Mutating a minibinder against a bacterial NadR/Ttd14 AAA domain-containing protein

Target, the NadR/Ttd14 AAA domain-containing protein: MAGNLKVGVVGACGTGKSELVTRLKKRGIDAHHIAQEHSYTPHMWQIVTNPDILIYLKVSFNVSLERKNFNLTFDEFNEQLQRLRHAEAHADLIINTDSLTPDEVFEDVMTSLLEI

Starting binder: NLKKKRRRATKAEIREMREALIEVFKIVLKPEDYRKMKRLEDAGRSYDAMRFGLRALFKMDYTLRLKRDQDKNEVRVEVTTDEGTVSRTKKVKQ

Modelled complex:
């Protein structure tokens, strides 16, 4: 008997990780929000989740600042990117969210999963 | 939108994926939406046909279940709507 194919989602603040995971779960996907951007352990995403598919959501600083954390400094944002470098290098799917709505991000991910 | 971390799919792989999606659409879409998708496909507009089918599916009350059997290197994809359920299994590399 096969186990659930596990999907992990990482990204800096303002990428909509939690929203994407919520929508994926609603459609039956075993999706996990991984707070890699807050971890000093570069491969924490593997230790805590070890997903079959890793999705990396990208965002620019200005868009991140607007979306979720208006008191985030550029240095803090870059620190998040540094913490994410290992996950970025191992991601199966990278989506730049700057110009995409949550619906568009969700549909791009679902299309990719359906096409496995 | 598979970007940057995957090699480009071959023409044969794209054809196989398209054929698999058509089999999914046949079972899970409303009959009128499947017919519209098929008319586009029969007219040689395969990209438009797939995009139409996906939009139609995403508007429905659907679930998508993915299972992986690492011992067999297989992924099972199961799509369910009010119209039906379809399942397919594909071998994947370790």
């Amino acid at each position: 008997m096969a186990g659930n194919l596990k999907v992990g989602v990482v990204g800096a603040c303002g990428t909509g990780k939690s929203e994407l995971v919520t929508r994926l779960k609603k459609r039956g996907i075993d999706a996990h929000h991984i707070a890699q951007e807050h971890s000093y352990t570069p491969h924490m995403w593997q230790i805590v989740t070890n997903p079959d598919i890793l999705i990396y959501l990208k965002v620019s600083f200005n868009v991140s600042l607007e979306r979720k954390n208006f008191n985030l400094t550029f240095d803090e944002f870059n620190e998040q990117l540094q913490r994410l470098r290992h996950a970025e290098a191992h991601a199966d799917l990278i989506i730049n969210t700057d110009s995409l709505t949550p619906d568009e991000v969700f549909e791009d991910v679902m299309t990719s999963l359906l096409e496995i | 939108n598979l970007k940057k971390k995957r090699r480009r799919a071959t023409k044969a792989e794209i054809r196989e994926m398209r054929e698999a999606l058509i089999e999914v659409f046949k079972i899970v879409l409303k009959p009128e939406d499947y017919r519209k998708m098929k008319r586009l496909e029969d007219a040689g507009r395969s990209y438009d046909a797939m995009r139409f089918g996906l939009r139609a599916l995403f508007k429905m009350d659907y679930t998508l279940r993915l299972k992986r059997d690492q011992d067999k290197n297989e992924v099972r994809v199961e799509v369910t709507t009010d119209e039906g359920t379809v399942s397919r299994t594909k071998k994947v590399k370790q």

All structures and effects on binding described here were predicted by computer, and none was measured in a laboratory.

The starting binder served as the first template. A mutant with Leu21→Ile, Leu57→Phe and Leu66→Lys was predicted to be a much weaker binder, with no reliable placement on the target. Leu21 and Leu57, on the binder's first and third helices, had touched target Leu114, the latter only lightly. Leu66, on its first strand, had paired backbones with target Leu5 and nestled among Leu5, Ile29, Leu113 and Ile116. Putting a charge in that greasy patch was the likeliest problem.

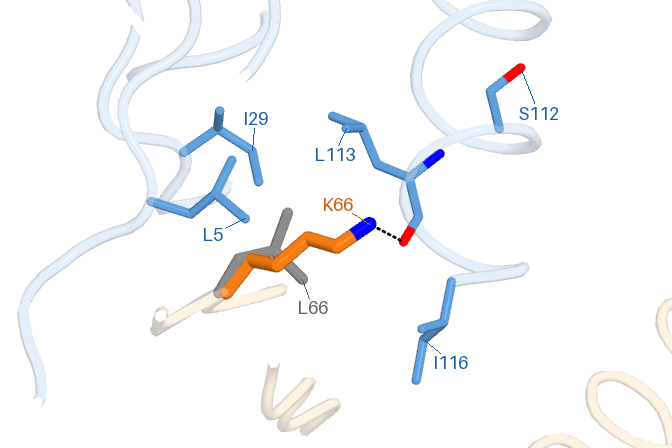
Leu66→Lys near target Leu5, Ile29, Leu113 and Ile116, with the old side chain gray, the new one orange and target residues blue. Throughout, dashed lines are the polar contacts of just the one model drawn; only those that persist from model to model count as bonds in the text.

Combining Phe58→His with Leu66→Glu also made the modelled interface deteriorate sharply, leaving no dependable pose. Phe58, on the third helix, had rested against target Glu107 and Met110. Both mutations made a hydrophobic contact more polar, so either could have been responsible.

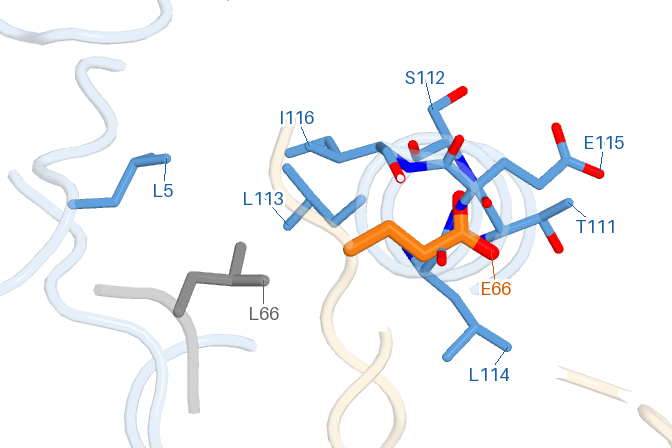
Leu66→Glu, overlaid on the template's pose, with target Leu5 and Thr111 through Ile116.

Asn1→His, Arg65→Trp and Leu66→Arg were together predicted to be very harmful, and the binder again failed to settle. Asn1 had made no lasting contact and Arg65 had only grazed target Gly28, leaving Leu66 the main suspect. Charges of either sign there had now accompanied large losses, suggesting a need for a nonpolar side chain, though none was tested alone.

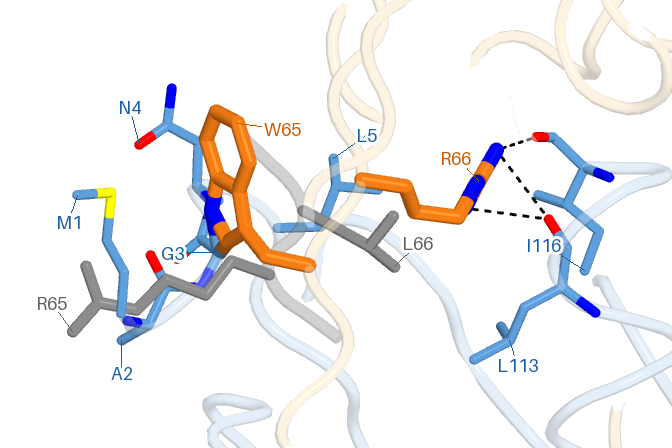
Leu66→Arg and Arg65→Trp with target Met1 through Leu5, Leu113 and Ile116.

The mutant carrying Met17→His, Leu21→Tyr and Leu57→Glu was expected to be a far weaker binder and had no convincing pose. On the first helix, Met17 had leaned on target Glu115 and Leu21 on Leu114. The new rings may have fitted poorly at the end of the target's helix, and Glu57 may have brought a charge too near Leu114.

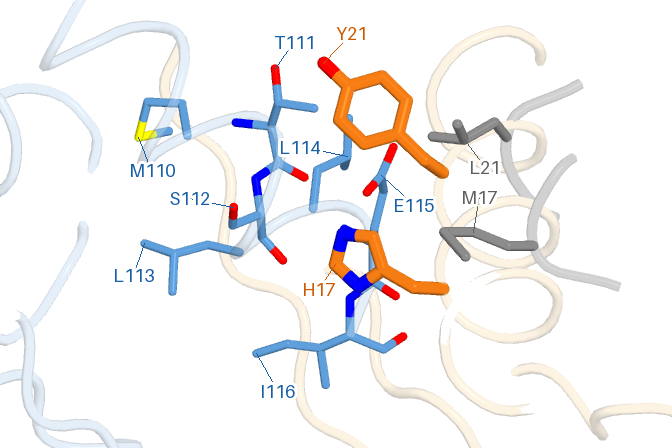
Leu21→Tyr and Met17→His, superposed on the template's pose, with target Met110 through Ile116.

With Leu64→Tyr, Arg65→Phe and Lys90→Trp, the modelled interface deteriorated so much that no trustworthy arrangement remained. Leu64, on the first strand, had made a backbone hydrogen bond with target Arg27 and filled the space beside Ile29, Met110, Leu113 and Leu114. Tyrosine was plausibly too bulky for it. Arg65 and the third strand's Lys90 had merely brushed the target.

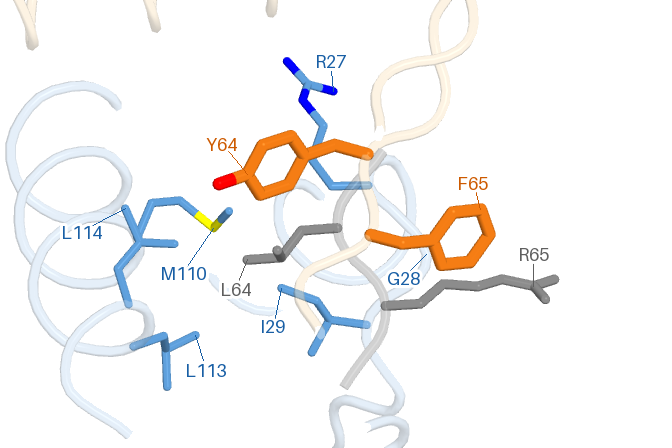
Leu64→Tyr and Arg65→Phe with target Arg27, Gly28, Ile29, Met110, Leu113 and Leu114.

Met17→Leu with Tyr62→Trp was predicted to be severely harmful, with no stable docking. Tyr62, in the loop before the first strand, had hydrogen bonded to target Arg27 through its backbone and lain against Arg27 and Met110. Tryptophan may have crowded that corner, or branched leucine may have suited target Glu115 less than flexible methionine did.

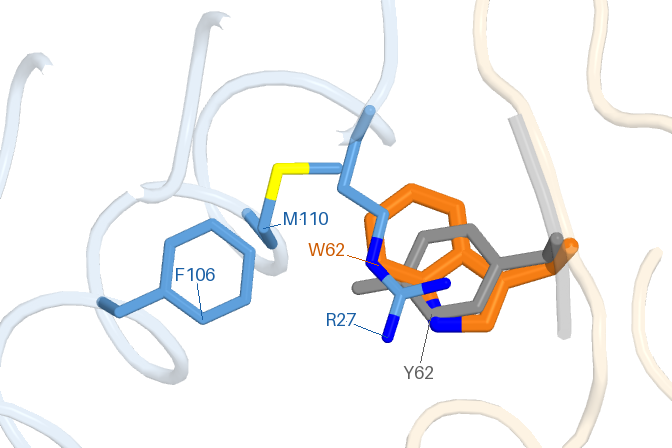
Tyr62→Trp beside target Arg27, Phe106 and Met110.

Tyr62→Val with Leu64→Met was predicted to be helpful, and this mutant became the template. Val62 kept the backbone bond and side-chain contact with target Arg27 but gave up Met110. Met64 also kept its backbone bond to Arg27 and still reached target Met110, Leu113 and Leu114, though no longer Ile29. Binder Asp61 gained a salt bridge with Arg27. A smaller residue beside a more flexible one may have let the loop settle better, but their contributions could not be separated.

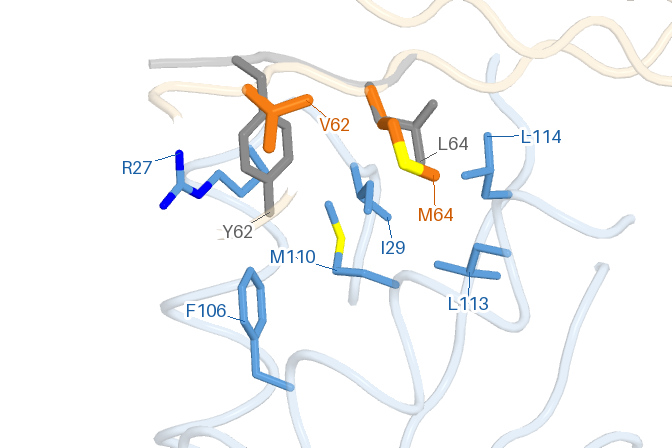
Leu64→Met and Tyr62→Val with target Arg27, Ile29, Phe106, Met110, Leu113 and Leu114.

Asp48→Glu and Lys67→Ile were predicted to be harmless but no improvement, so the template stayed. Position 48, on the third helix, made no regular contact either way. On the first strand, Ile67 traded lysine's hydrogen bond to target Asn4 for packing against Gly3 and Asn4. Binder Gln70 and Lys90 picked up hydrogen bonds to the backbones of target Met1 and Ile116, without a net benefit.

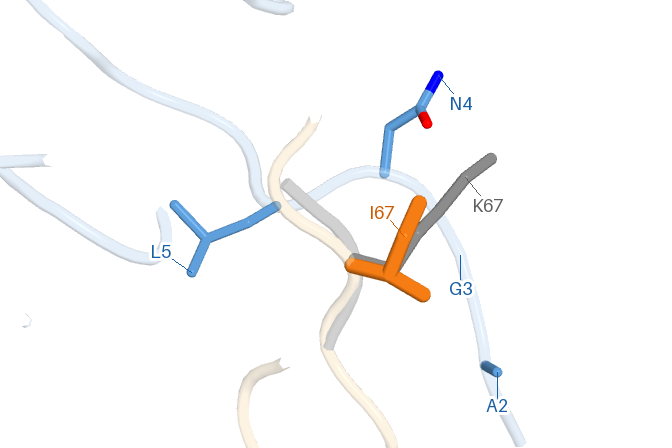
Lys67→Ile alongside target Ala2, Gly3, Asn4 and Leu5.

A mutant with Lys3→Asn and Lys90→Trp was expected to be a weaker binder. Lys3, in the opening loop, had paired backbones with target Ile94, whereas Asn3 only skimmed that area. Trp90 grazed target Leu114 instead of Ile116. The binder shifted, bringing its Arg6, Met17 and Tyr47 against target Asp92, Leu114 and Thr111, respectively. However, Phe58 left target Glu107 and Thr111, and the Asp61 salt bridge broke. The gains apparently did not cover the losses.

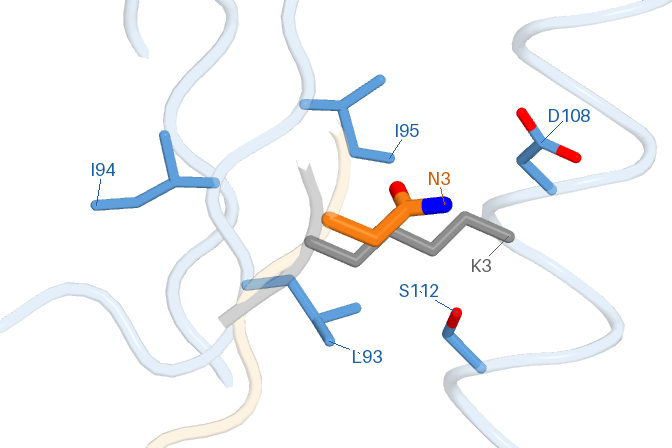
Lys3→Asn near target Leu93, Ile94, Ile95, Asp108 and Ser112.

The modelled interface deteriorated badly under Val62→Gln, Thr63→Glu and Lys90→Tyr, and no credible pose emerged. Val62 had held target Arg27, while Thr63 and Lys90 had been marginal contacts. Valine and threonine are both β-branched and favor extended backbones, so replacing them may have loosened the start of the strand. A large ring at position 90 had also featured in earlier losses, always alongside other mutations.

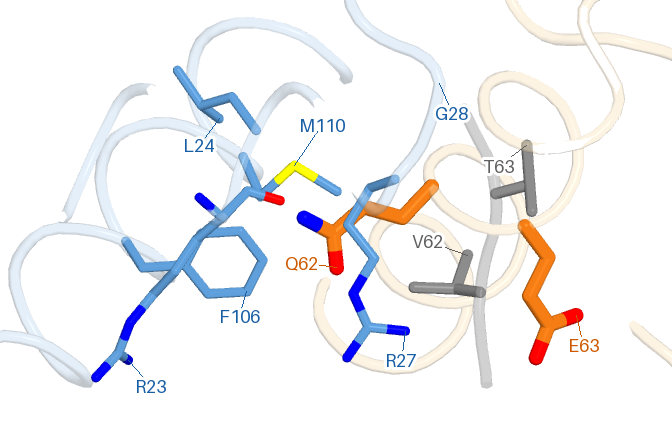
Val62→Gln and Thr63→Glu, placed on the template's pose, with target Arg23, Leu24, Arg27, Gly28, Phe106 and Met110.

Lys3→Ser, Met17→Ala and Gln70→Gly gave an expected stronger binder, which became the new template. Ser3 lost the backbone bond to target Ile94, Ala17 left Glu115 and only brushed Leu114, and Gly70, in a loop, dropped faint contacts with target Met1 and Asp52. The binder moved, again giving up the Asp61 salt bridge and Phe58's contacts with target Glu107 and Thr111. This time binder Arg6 formed a salt bridge with target Asp52, while Arg8 formed one with Asp92 and hydrogen bonded to the backbone of His90. Trimming side chains may have allowed this seating, which matched arginines with acids.

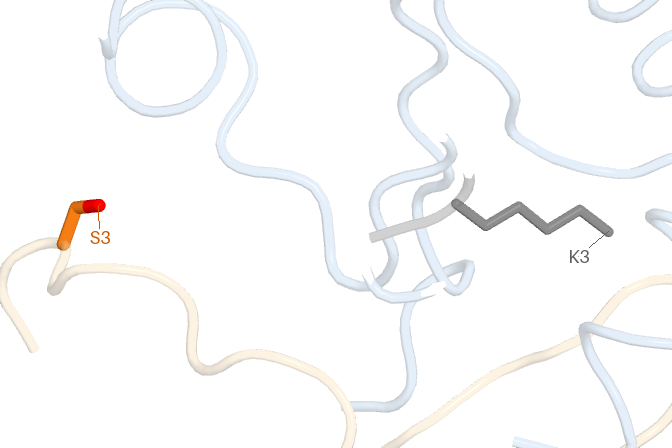
Lys3→Ser, with the old binder overlaid on the new pose and no target residue near enough to draw.

Lys30→Ala with Arg65→Ser left the modelled interface about as good as before and was not kept. The loop position 30 had no persistent contact, and Ser65 skimmed target Asn4 and Gly28 just as arginine had. Neither long, charged side chain appeared to be needed.

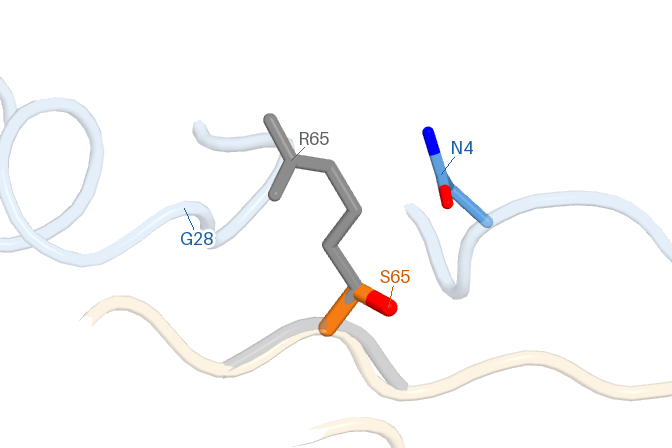
Arg65→Ser next to target Asn4 and Gly28.

Tyr47→Arg, Val62→Asn and Lys67→Ile were together predicted to be harmless, and the template was unchanged. On the third helix, Arg47 preserved tyrosine's contacts with target Thr111 and Glu115 and its hydrogen bond to Ser112, probably because it too has a long body and a polar tip. Asn62 kept the backbone bond to target Arg27, so a small polar residue was tolerated there. Ile67 loosened the contact with target Gly3. Among other exchanges, the Asp61 salt bridge returned while binder Met50 left target Leu114 and Glu115.

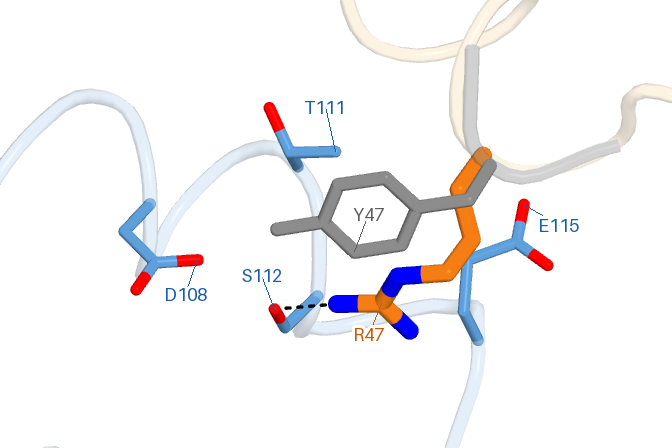
Tyr47→Arg with target Asp108, Thr111, Ser112 and Glu115.

Ser3→Lys with Ile27→Val, on the first helix, was predicted to be neutral and was not carried forward. Neither position engaged the target before or after. Since restoring lysine cost nothing evident, the earlier gain probably owed more to Ala17 or Gly70 than to Ser3.

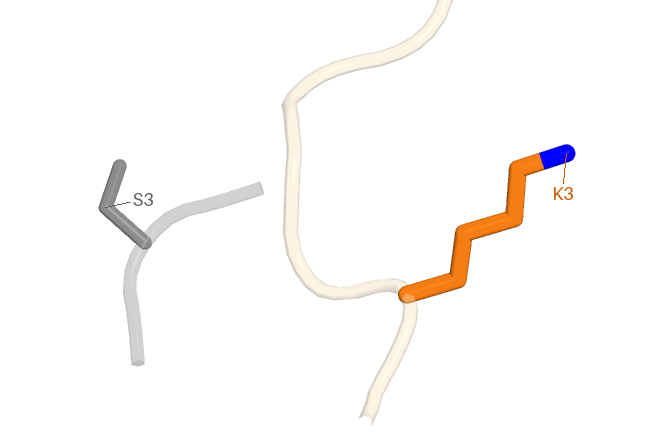
Ser3→Lys, with the old binder superposed on the new pose and no target residue close enough to show.

The mutant with Phe58→Arg and Met64→Leu was expected to be a much weaker binder, and its position on the target became uncertain. Phe58 had sat against target Arg27, Phe106 and Met110, with a backbone bond to Arg27, while Met64's contribution was by now its own backbone bond to Arg27. Leucine had been workable at 64 in the starting binder, so suspicion fell on Arg58, which removed an aromatic ring and risked repelling Arg27.

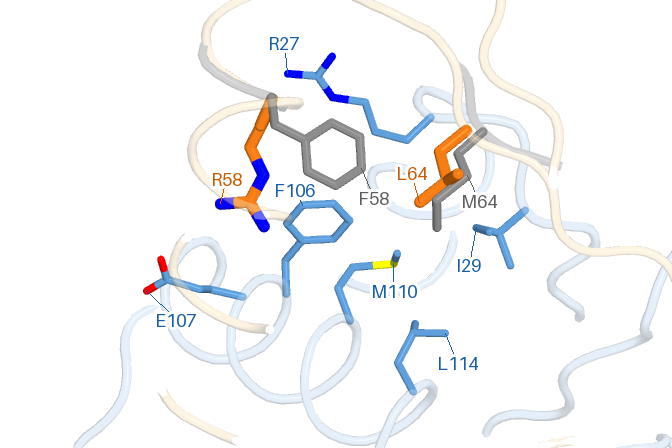
Phe58→Arg and Met64→Leu, laid over the template's pose, with target Arg27, Ile29, Phe106, Glu107, Met110 and Leu114.

Ala9→Ser, Lys11→Pro and Asp69→Glu were predicted to be very harmful. Ala9, in the opening loop, had paired backbones with target Asp52, Lys11 had grazed Ile116, and Asp69, on the first strand, had hydrogen bonded to the backbone of target Met1 and Ala2. None of the replacements kept a lasting contact. Binder Arg18, Ser46 and Tyr47 also lost target Glu115, although Leu66 gained Leu113. Proline may have disturbed the start of the first helix, and the longer glutamate may have overshot its partners.

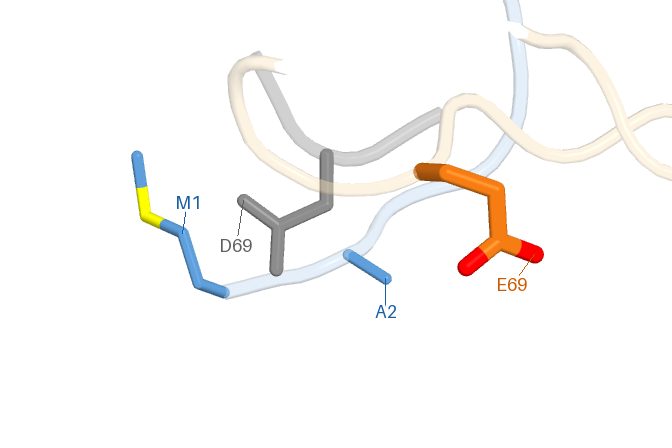
Asp69→Glu beside target Met1 and Ala2.

The best design overall carried Lys3→Ser, Met17→Ala, Tyr62→Val, Leu64→Met and Gln70→Gly. It had a confidently modelled interface and was expected to be a far stronger binder than the start.

Its sequence: NLSKKRRRATKAEIREAREALIEVFKIVLKPEDYRKMKRLEDAGRSYDAMRFGLRALFKMDVTMRLKRDGDKNEVRVEVTTDEGTVSRTKKVKQ

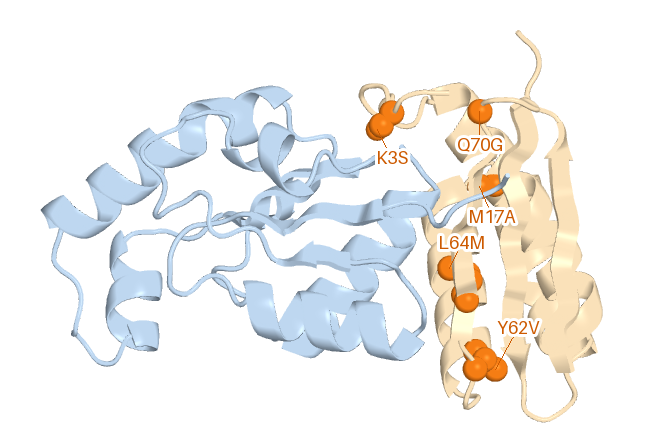
The whole final complex, with the target pale blue, the binder pale orange and side chains that differ from the start as orange spheres.

For this target, the predictions favored a binder strand that pairs with the backbone at Gly3, Leu5 and Arg27 and sets a hydrophobic side chain, Leu66, against target Leu5 and Ile29. They favored an aromatic ring at binder position 58 beside target Arg27, Phe106 and Met110, with nonpolar Ile14, Leu21, Met50 and Leu54 covering target Met110, Leu114 and Ile116. The better designs had a small residue at 62 and methionine at 64, and the best added alanine at 17 and glycine at 70.

Around that core, the predictions favored arginines facing the target's acids: binder Arg6 and Arg68 at Asp52, Arg8 at Asp92, Arg18 at Glu115 and Arg55 at Glu107. Binder Ala9 and Asp69 held the target's backbone, and position 47 accepted tyrosine or arginine as a partner for target Ser112. Positions 30, 48, 65 and 67 tolerated some change. The choices to avoid, though each was seen only alongside other mutations, were a charge at 66, a polar or charged residue at 58, proline at 11, and bulky rings at 21, 64 or 90 or tryptophan at 62.